Researcher: The target is a DUF2188 domain-containing protein from Halieaceae, with the sequence: MTDVYVVRNQLGHYWGKGKAWADGSDPRSVARFRHEDEAVNTLFELSSRDIELRGEVLAVTLSERGEPQVTPSDHPLPQEPEEDDEDAAAASGEDALSS

The starting nanobody, numbered sequentially along its chain, is: QVQLQESGGGLVQAGGSLRLSCAASGNSSSAYRWGWYRQAPGKEREFVASIKWDGGTEYADSVKGRFTISRDNAKNTVYLQMNSLKPEDTAVYYCAVIFKYPTPPPLFRLYWGQGTQVTVSS

Computed backbone of the complex, before any changes:
């Protein structure tokens, strides 16, 4: 078993490789750190820029495929709602109208 | 629940000294790392100094040689001795602590204090 460290916030989101929070549903998007000091430094840096961050570092094991085994958050990411583009989905054949 | 309380801030003339203290209360025994950060109006919070559980210290270049971080394990307290103060040191100073919890797996949690104002007049 190989442990790596990840940074998690108060919503259960994980600091991601793209410098953004991820909900953990895709482990490939989660930044992992080999050494605990690296993860701790990252937590400090993030917290210095966001005074409302209540974060933590935790060790997780890697899967056989080498991805961190994280628990996806029940809390959704702050994403825009699906677009109002549902013409495609909704009415389909019935609605000849478009706005 | 860990709570941090800073003290020792105030108004001081340039060239003067202040000593900040930050005490942790709660059910923690000793800290993995303490840090001091500061934030001046209109600026991002910046690192000042840290001290690790093994006594290792780091300082920002802007304060090296003037500030000294230390800790008292028995009192669960960290200190920042600030000498040769300059008007540029004016800021709210925040202490931070990371505790390592020996859960399987280990967990590190960061806590911030409320801050204490330091004002250095010319």
């Amino acid at each position: 078993m190989t442990d790596v460290y990840v940074v998690r916030n108060q919503l259960g989101h994980y600091w991601g490789k793209g410098k953004a929070w991820a909900d953990g549903s895709d482990p490939r998007s989660v930044a992992r750190f080999r050494h605990e000091d690296e993860a701790v430094n990252t937590l400090f840096e993030l917290s210095s820029r966001d005074i409302e961050l209540r974060g933590e570092v935790l060790a997780v094991t890697l899967s056989e495929r080498g991805e961190p085994q994280v628990t996806p958050s029940d809390h959704p990411l702050p994403q825009e709602p699906e677009e109002d583009d549902e013409d495609a989905a909704a009415a389909s054949g019935e609605d000849a109208l478009s706005s | 629940q860990v709570q941090l309380q800073e003290s020792g801030g105030g108004l001081v003339q340039a060239g003067g000294s202040l000593r900040l203290s930050c005490a942790a209360s709660g059910n923690s025994s000793s800290a993995y790392r303490w840090g001091w950060y500061r934030q001046a109006p209109g600026k991002e919070r910046e690192f000042v100094a840290s001290i690790k559980w093994d006594g290792g210290t780091e300082y920002a270049d802007s304060v090296k040689g003037r500030f000294t971080i230390s800790r008292d394990n028995a009192k669960n307290t960290v200190y920042l001795q600030m000498n040769s103060l300059k008007p540029e040191d004016t800021a709210v100073y925040y202490c931070a602590v990371i505790f390592k919890y020996p859960t399987p797996p280990p967990l590190f949690r960061l806590y911030w204090g409320q801050g204490t104002q330091v004002t250095v007049s010319s």

All the structures and binding outcomes here come from computation, and none is a measurement.

The first candidate combines R33L in CDR1 with D54Y in CDR2. What do the old residues touch?

Modeller: Binder R33 forms a salt bridge with target D37, hydrogen-bonds to N41 and rests against F44, while D54 has no lasting contact. The pair ranks worse. L33 keeps only F44, and Y54 gains nothing. The lost polar bonds are a plausible cause, though the substitutions are not separated here.

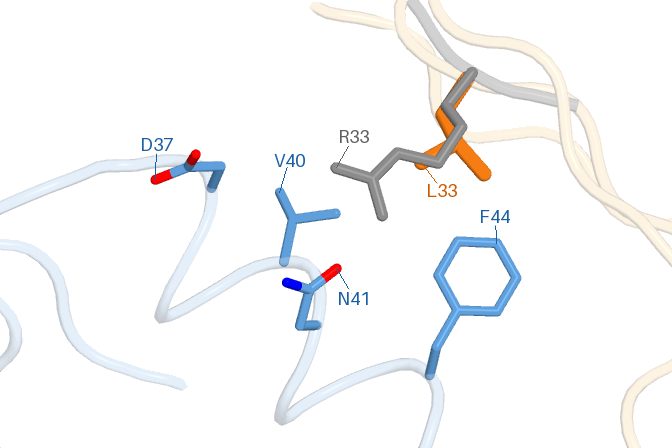
R33L beside target D37, V40, N41 and F44, with the old side chain gray, the new one orange and the target's residues blue. Dashes in these pictures mark polar contacts in a single prediction; a bond that most other predictions lack is treated as absent in the text.

Researcher: What about L107T in CDR3?

Modeller: Binder L107 lies against E56 on a target strand. The candidate ranks about level with the baseline, which stays. T107 touches target L58 instead, so one contact may simply replace another.

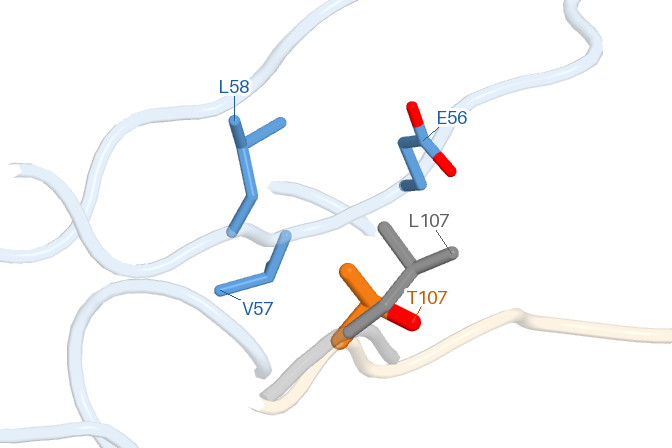
L107T with target E56, V57 and L58.

Researcher: And P105L with F108D, both in CDR3?

Modeller: Binder P105 touches target A59. F108 sits against target E36, V40 and V57, and pairs with V57 through a backbone hydrogen bond. This candidate is less likely to bind, by the model. L105 still touches A59, as P106 now does, and D108 keeps V57 but loses V40. Its negative charge lies close to E36, so repulsion may contribute.

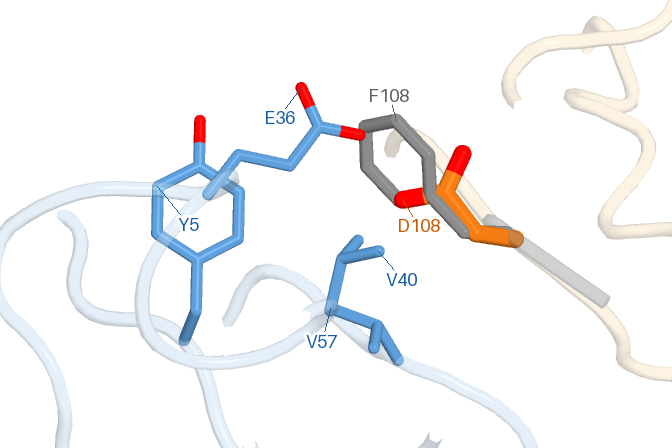
F108D among target Y5, E36, V40 and V57.

Researcher: Suppose that position takes F108W.

Modeller: That replaces the ring contacting target E36, V40 and V57. It is predicted to boost binding and becomes the baseline. W108 keeps E36, V57 and the backbone bond, and reaches target Y5 in place of V40. The larger ring probably fills the space between helix and strands better, even though binder K100 loses its salt bridge to E36 and L107 leaves E56.

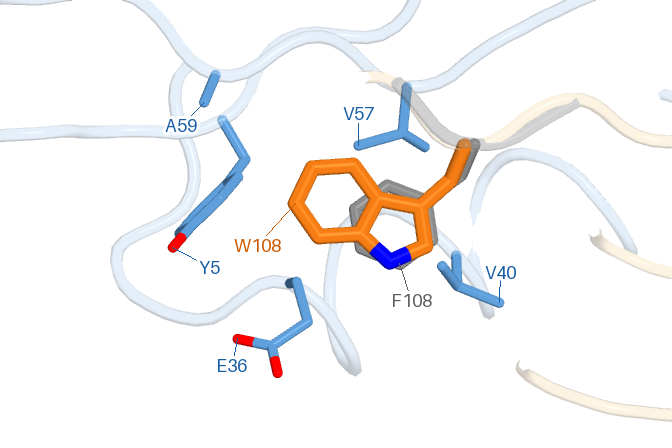
F108W with target Y5, E36, V40, V57 and A59.

Researcher: How does R33K fare with A96N in CDR3?

Modeller: In this baseline, binder R33 hydrogen-bonds to target N41, and both R33 and A96 touch F44. The candidate is inferior by the score. K33 and N96 preserve those contacts and L107 regains target E56, so the contacts leave the drop unexplained.

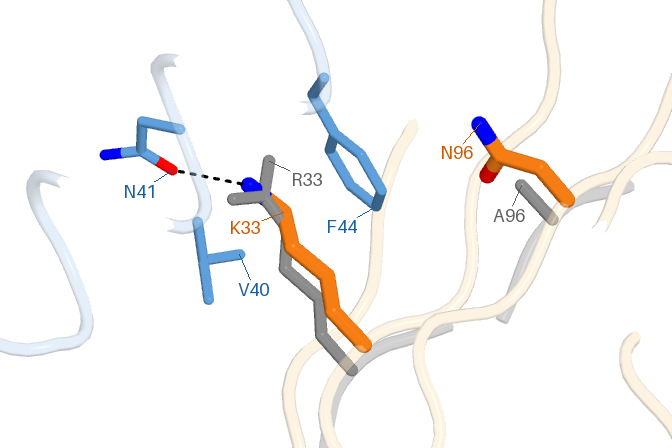
R33K and A96N near target V40, N41 and F44.

Researcher: What does I98L do in CDR3?

Modeller: Binder I98 covers V40 and F44 on the target helix. With leucine, the nanobody is expected to be a weaker binder. L98 retains only V40, and binder Y32 loses both its hydrogen bond to target D37 and its V40 contact. The two side chains are equally large and greasy, so the position of the branch seems to matter.

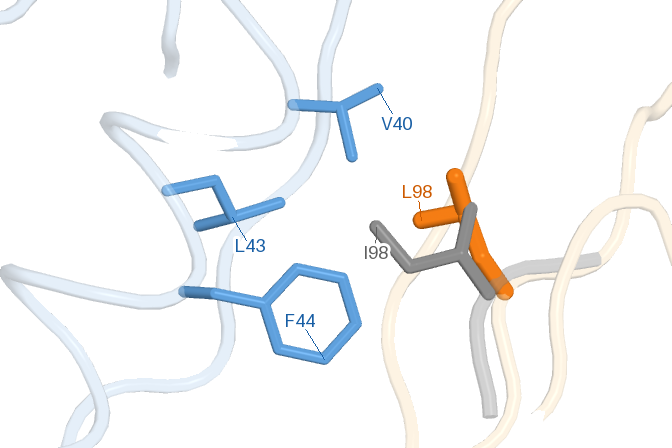
I98L facing target V40, L43 and F44.

Researcher: And R33L by itself?

Modeller: It removes the arginine that bonds to target N41 and leans on F44. The result ranks worse. L33 keeps F44 but cannot hydrogen-bond to N41, and binder Y32 loses its bond to D37. Framework R45 picks up target I51, which apparently does not make up for those polar contacts.

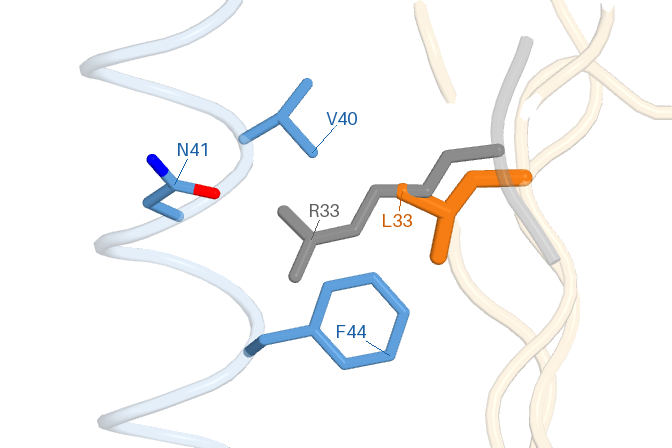
R33L alongside target V40, N41 and F44.

Researcher: What happens with L110R in CDR3?

Modeller: Binder L110 nestles against target L43 and F44, with a backbone hydrogen bond to G55. Arginine makes the nanobody far less likely to bind, by the model, and no reliable pose emerges. There are therefore no new contacts to interpret, but burying a charge against that hydrophobic patch is probably costly.

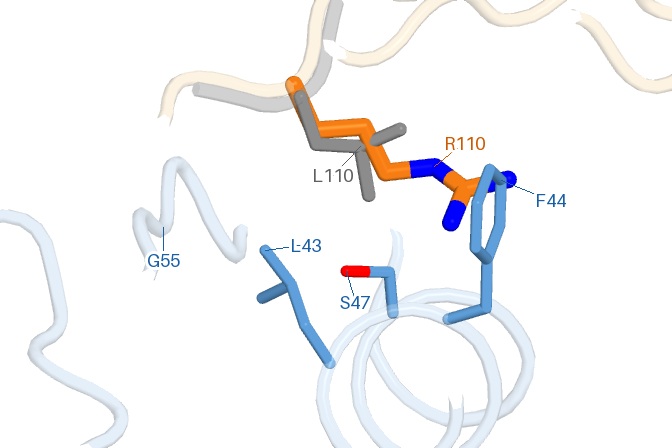
L110R laid onto the baseline's pose, with target L43, F44, S47 and G55.

Researcher: Take R33G together with P105I.

Modeller: Binder R33 engages target N41 and F44, and P105 touches A59. The combination is predicted to diminish binding. I105 keeps A59, but G33 only grazes F44 and the nanobody shifts. Binder Y32 moves onto N41 and F44 and gives up its D37 bond, framework Y37 leaves F44, and K52 loses its salt bridge to D37. The gap left by arginine may drive this rearrangement.

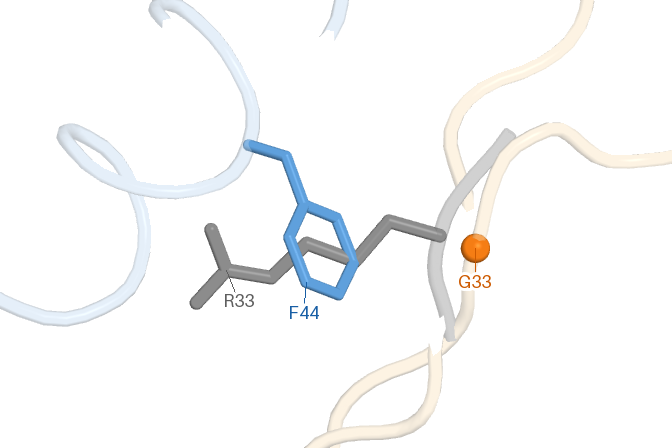
R33G near target F44, with the old binder laid onto the new pose.

Researcher: What of P105W and P106W in CDR3?

Modeller: Both binder prolines meet target A59, P105 by touch and P106 through a backbone hydrogen bond. This candidate ranks far worse. W106 keeps the bond, but W105 hardly reaches A59. Elsewhere, binder R45 gains target I51 and L107 gains E56. The bulky rings add no contacts of their own, and losing both prolines may loosen the loop.

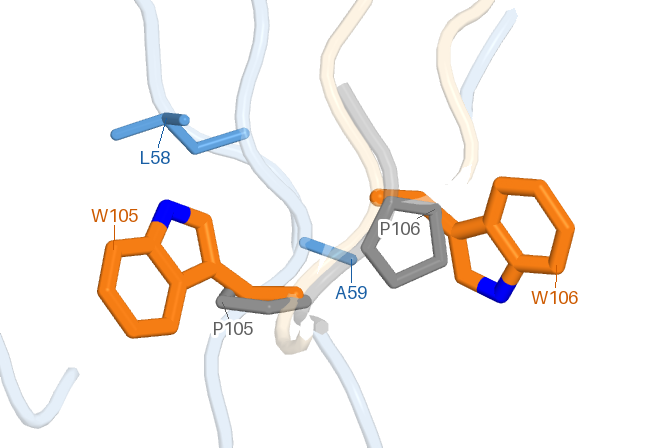
P105W and P106W by target L58 and A59.

Researcher: How about R109Y, further along CDR3?

Modeller: Binder R109 lies along target E56 and forms a salt bridge with it. The model expects a weaker binder with tyrosine. Y109 still touches E56, and L107 joins it there, but a neutral ring cannot replace the charge pairing, which is the likely loss.

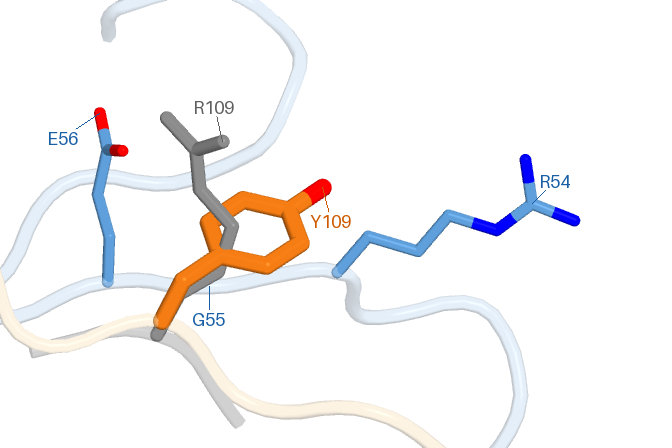
R109Y with target R54, G55 and E56.

Researcher: And I98N combined with W108F?

Modeller: Binder I98 contacts target V40 and F44, while W108 spans Y5, E36 and V57. By the score, the pair is far inferior. N98 retains both neighbours but puts a polar amide on a hydrophobic surface. F108 trades Y5 for V40, undoing the earlier favourable substitution. Both probably contribute, in unknown shares.

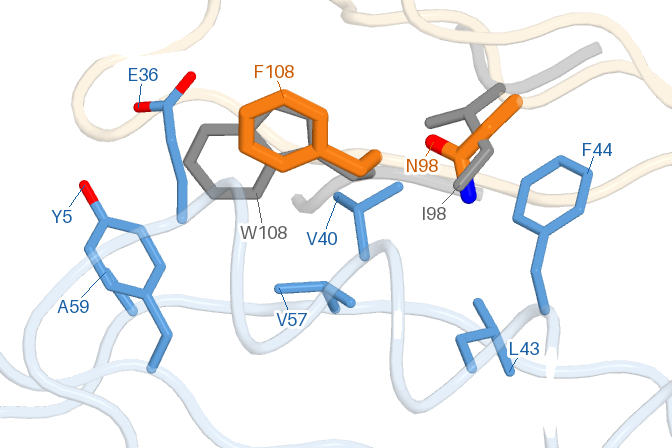
I98N and W108F among target Y5, E36, V40, L43, F44, V57 and A59.

Researcher: Where does L107N land?

Modeller: In the current baseline, binder L107 rests on target L58. Asparagine ranks worse. N107 still touches L58, and P106 adds contact with A59, so the contacts alone do not account for it. An amide may suit the neighbouring leucine less well than leucine or threonine, both of which offer methyl groups.

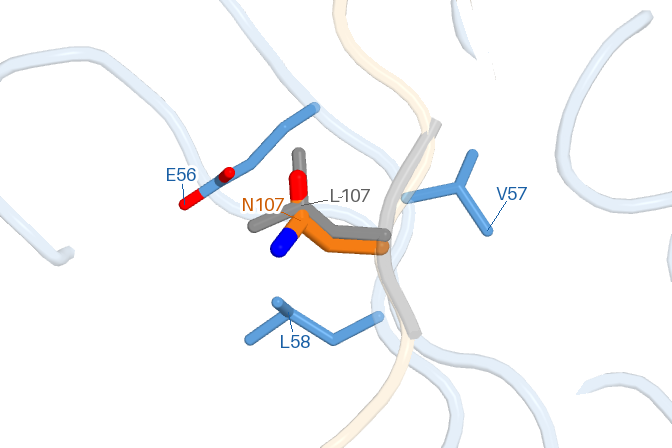
L107N next to target E56, V57 and L58.

Researcher: What if W108F comes with R109L?

Modeller: Binder W108 touches target Y5, E36 and V57, and R109 pairs with E56. Together the substitutions are predicted to diminish binding sharply. F108 loses Y5, and L109 touches E56 without a salt bridge. One does appear between binder framework E44 and target R49, but it seems a poor exchange for those two losses.

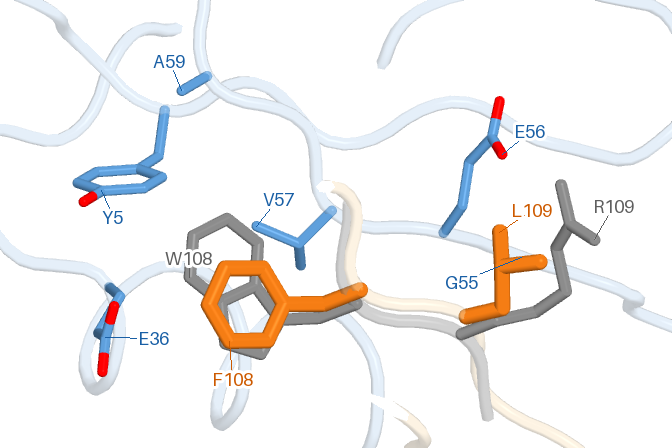
W108F and R109L with target Y5, E36, G55, E56, V57 and A59.

Researcher: Consider R33N with I98S.

Modeller: Both old residues lean on target F44, with R33 also bonding to N41 and I98 touching V40. The candidate is much less likely to bind, by the model, which cannot place it with confidence. Two shorter polar side chains would presumably leave much of the helix's hydrophobic face uncovered.

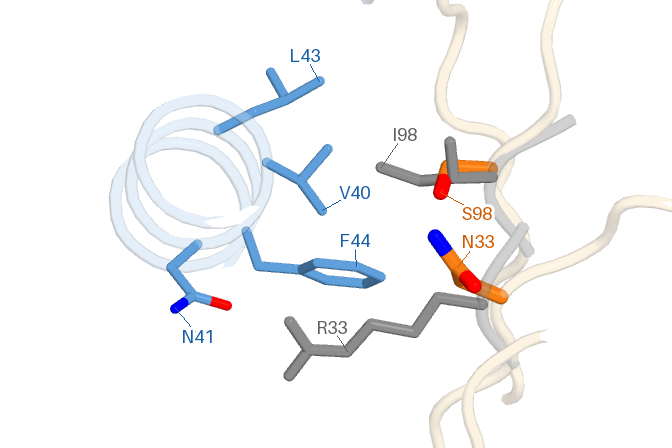
R33N and I98S laid onto the baseline's pose, near target V40, N41, L43 and F44.

Researcher: What comes of P105R with L107I?

Modeller: Binder P105 touches target A59, and L107 touches L58. This pair ranks better and is carried forward. R105 forms a salt bridge with target D3 and hydrogen-bonds to the A59 backbone. I107 contacts both E56 and L58, and P106 settles against A59. Binder Y32 and K52 lose their bonds to target D37. A fuller grip along the strand may outweigh that, though neither substitution can be credited alone.

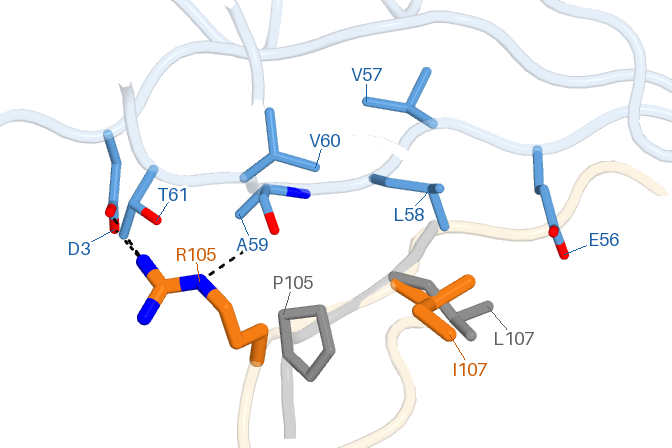
P105R and L107I along target D3, E56, V57, L58, A59, V60 and T61.

Researcher: And K52W in CDR2?

Modeller: Binder K52 now has no persistent contact with the target. With tryptophan, the nanobody is expected to be a stronger binder, and this becomes the baseline. W52 lies across target D37, V40 and N41, probably helping by covering more of the helix. Binder K100 regains its salt bridge to E36, and framework W112 gains a hydrogen bond to S47 and contact with S48, while L110 loses its backbone bond to G55.

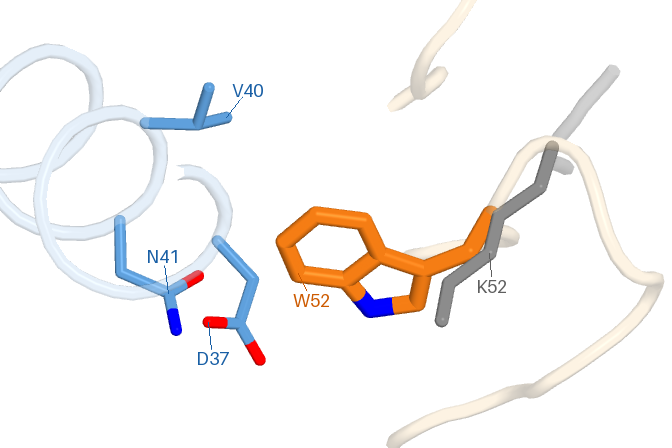
K52W against target D37, V40 and N41.

Researcher: How do W52M and R105Y do together?

Modeller: Binder W52 covers target D37, V40 and N41, whereas R105 now only brushes D3, A59, V60 and T61. The candidate ranks much worse. Neither M52 nor Y105 holds a lasting contact. Binder P106 comes away from A59 and K100 loses its E36 salt bridge, although R109 lies closer against E56 and L110 regains G55. Weakened holds on both helix and strand probably explain the drop.

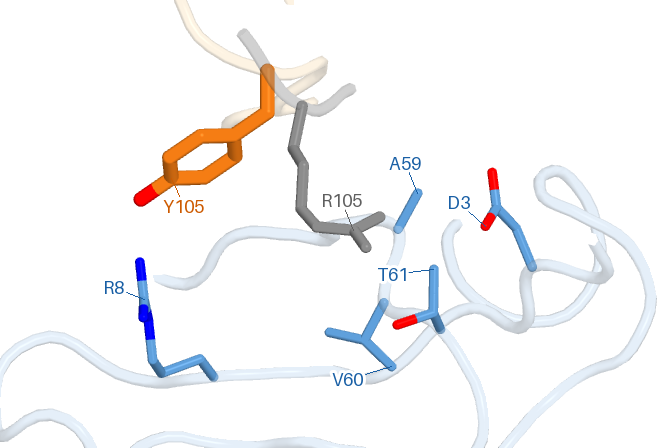
R105Y near target D3, R8, A59, V60 and T61.

Researcher: What about R33Y with W108D?

Modeller: Binder R33 meets target N41 and F44, and W108 now contacts Y5, E36, V40 and V57. A far weaker binder is predicted. Y33 keeps F44 without the N41 bond. D108 retains the backbone pairing with V57 but loses Y5 and V40, and again brings negative charge close to E36. Contacts also rearrange around binder Y32, Y37, L110 and W112. Repulsion and the lost contacts may all contribute.

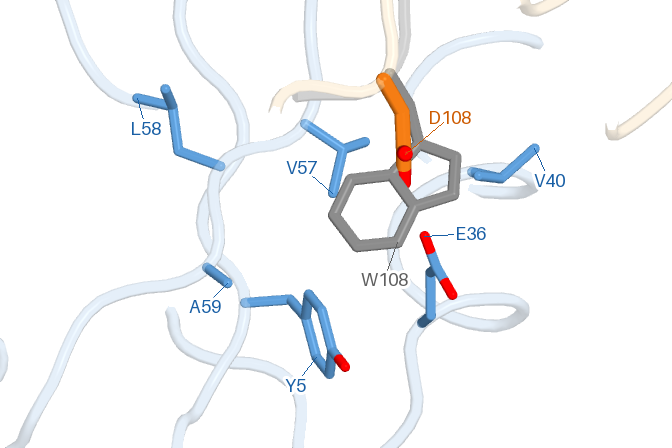
W108D among target Y5, E36, V40, V57, L58 and A59.

Researcher: Which design is best overall?

Modeller: The one carrying K52W, P105R, L107I and F108W. It ranks far better than the start, and its interface is predicted with confidence.

Its sequence is: QVQLQESGGGLVQAGGSLRLSCAASGNSSSAYRWGWYRQAPGKEREFVASIWWDGGTEYADSVKGRFTISRDNAKNTVYLQMNSLKPEDTAVYYCAVIFKYPTPRPIWRLYWGQGTQVTVSS

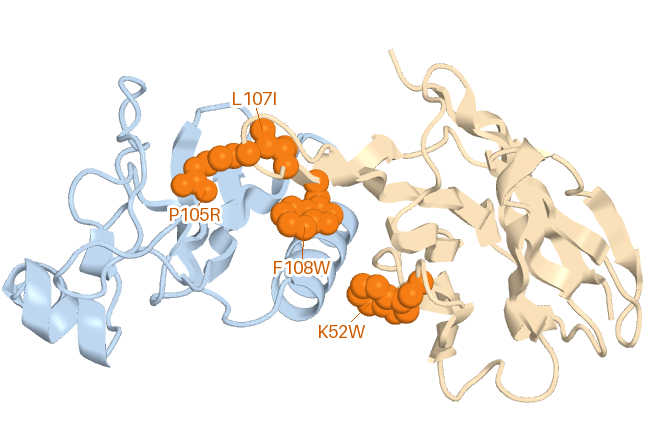
The whole final complex, with the target pale blue, the binder pale orange and the side chains that differ from the start as orange spheres.

Researcher: So what does this target want from a binder?

Modeller: The predictions favor close hydrophobic cover of the target helix at V40, L43 and F44. Binder I98 and L110 supply it, with A96 and framework Y37 alongside, and W52 extends it toward D37 and N41. They also favor arginine at binder position 33, which touches F44 while bonding to N41.

On the neighbouring target strand, CDR3 makes backbone hydrogen bonds to V57 and A59. Tryptophan is favored at binder position 108, reaching target Y5, as is arginine at 109, pairing with E56. Binder K100 likewise pairs with target E36. R105 and I107 are favored as a pair, although the R105 salt bridge does not persist in the final design.

The predictions argue against an acidic residue near target E36, charged or small polar residues facing the hydrophobic patch, and tryptophans replacing both CDR3 prolines at 105 and 106. Shape appears to count as well as chemistry, since even leucine in place of binder I98 ranks worse.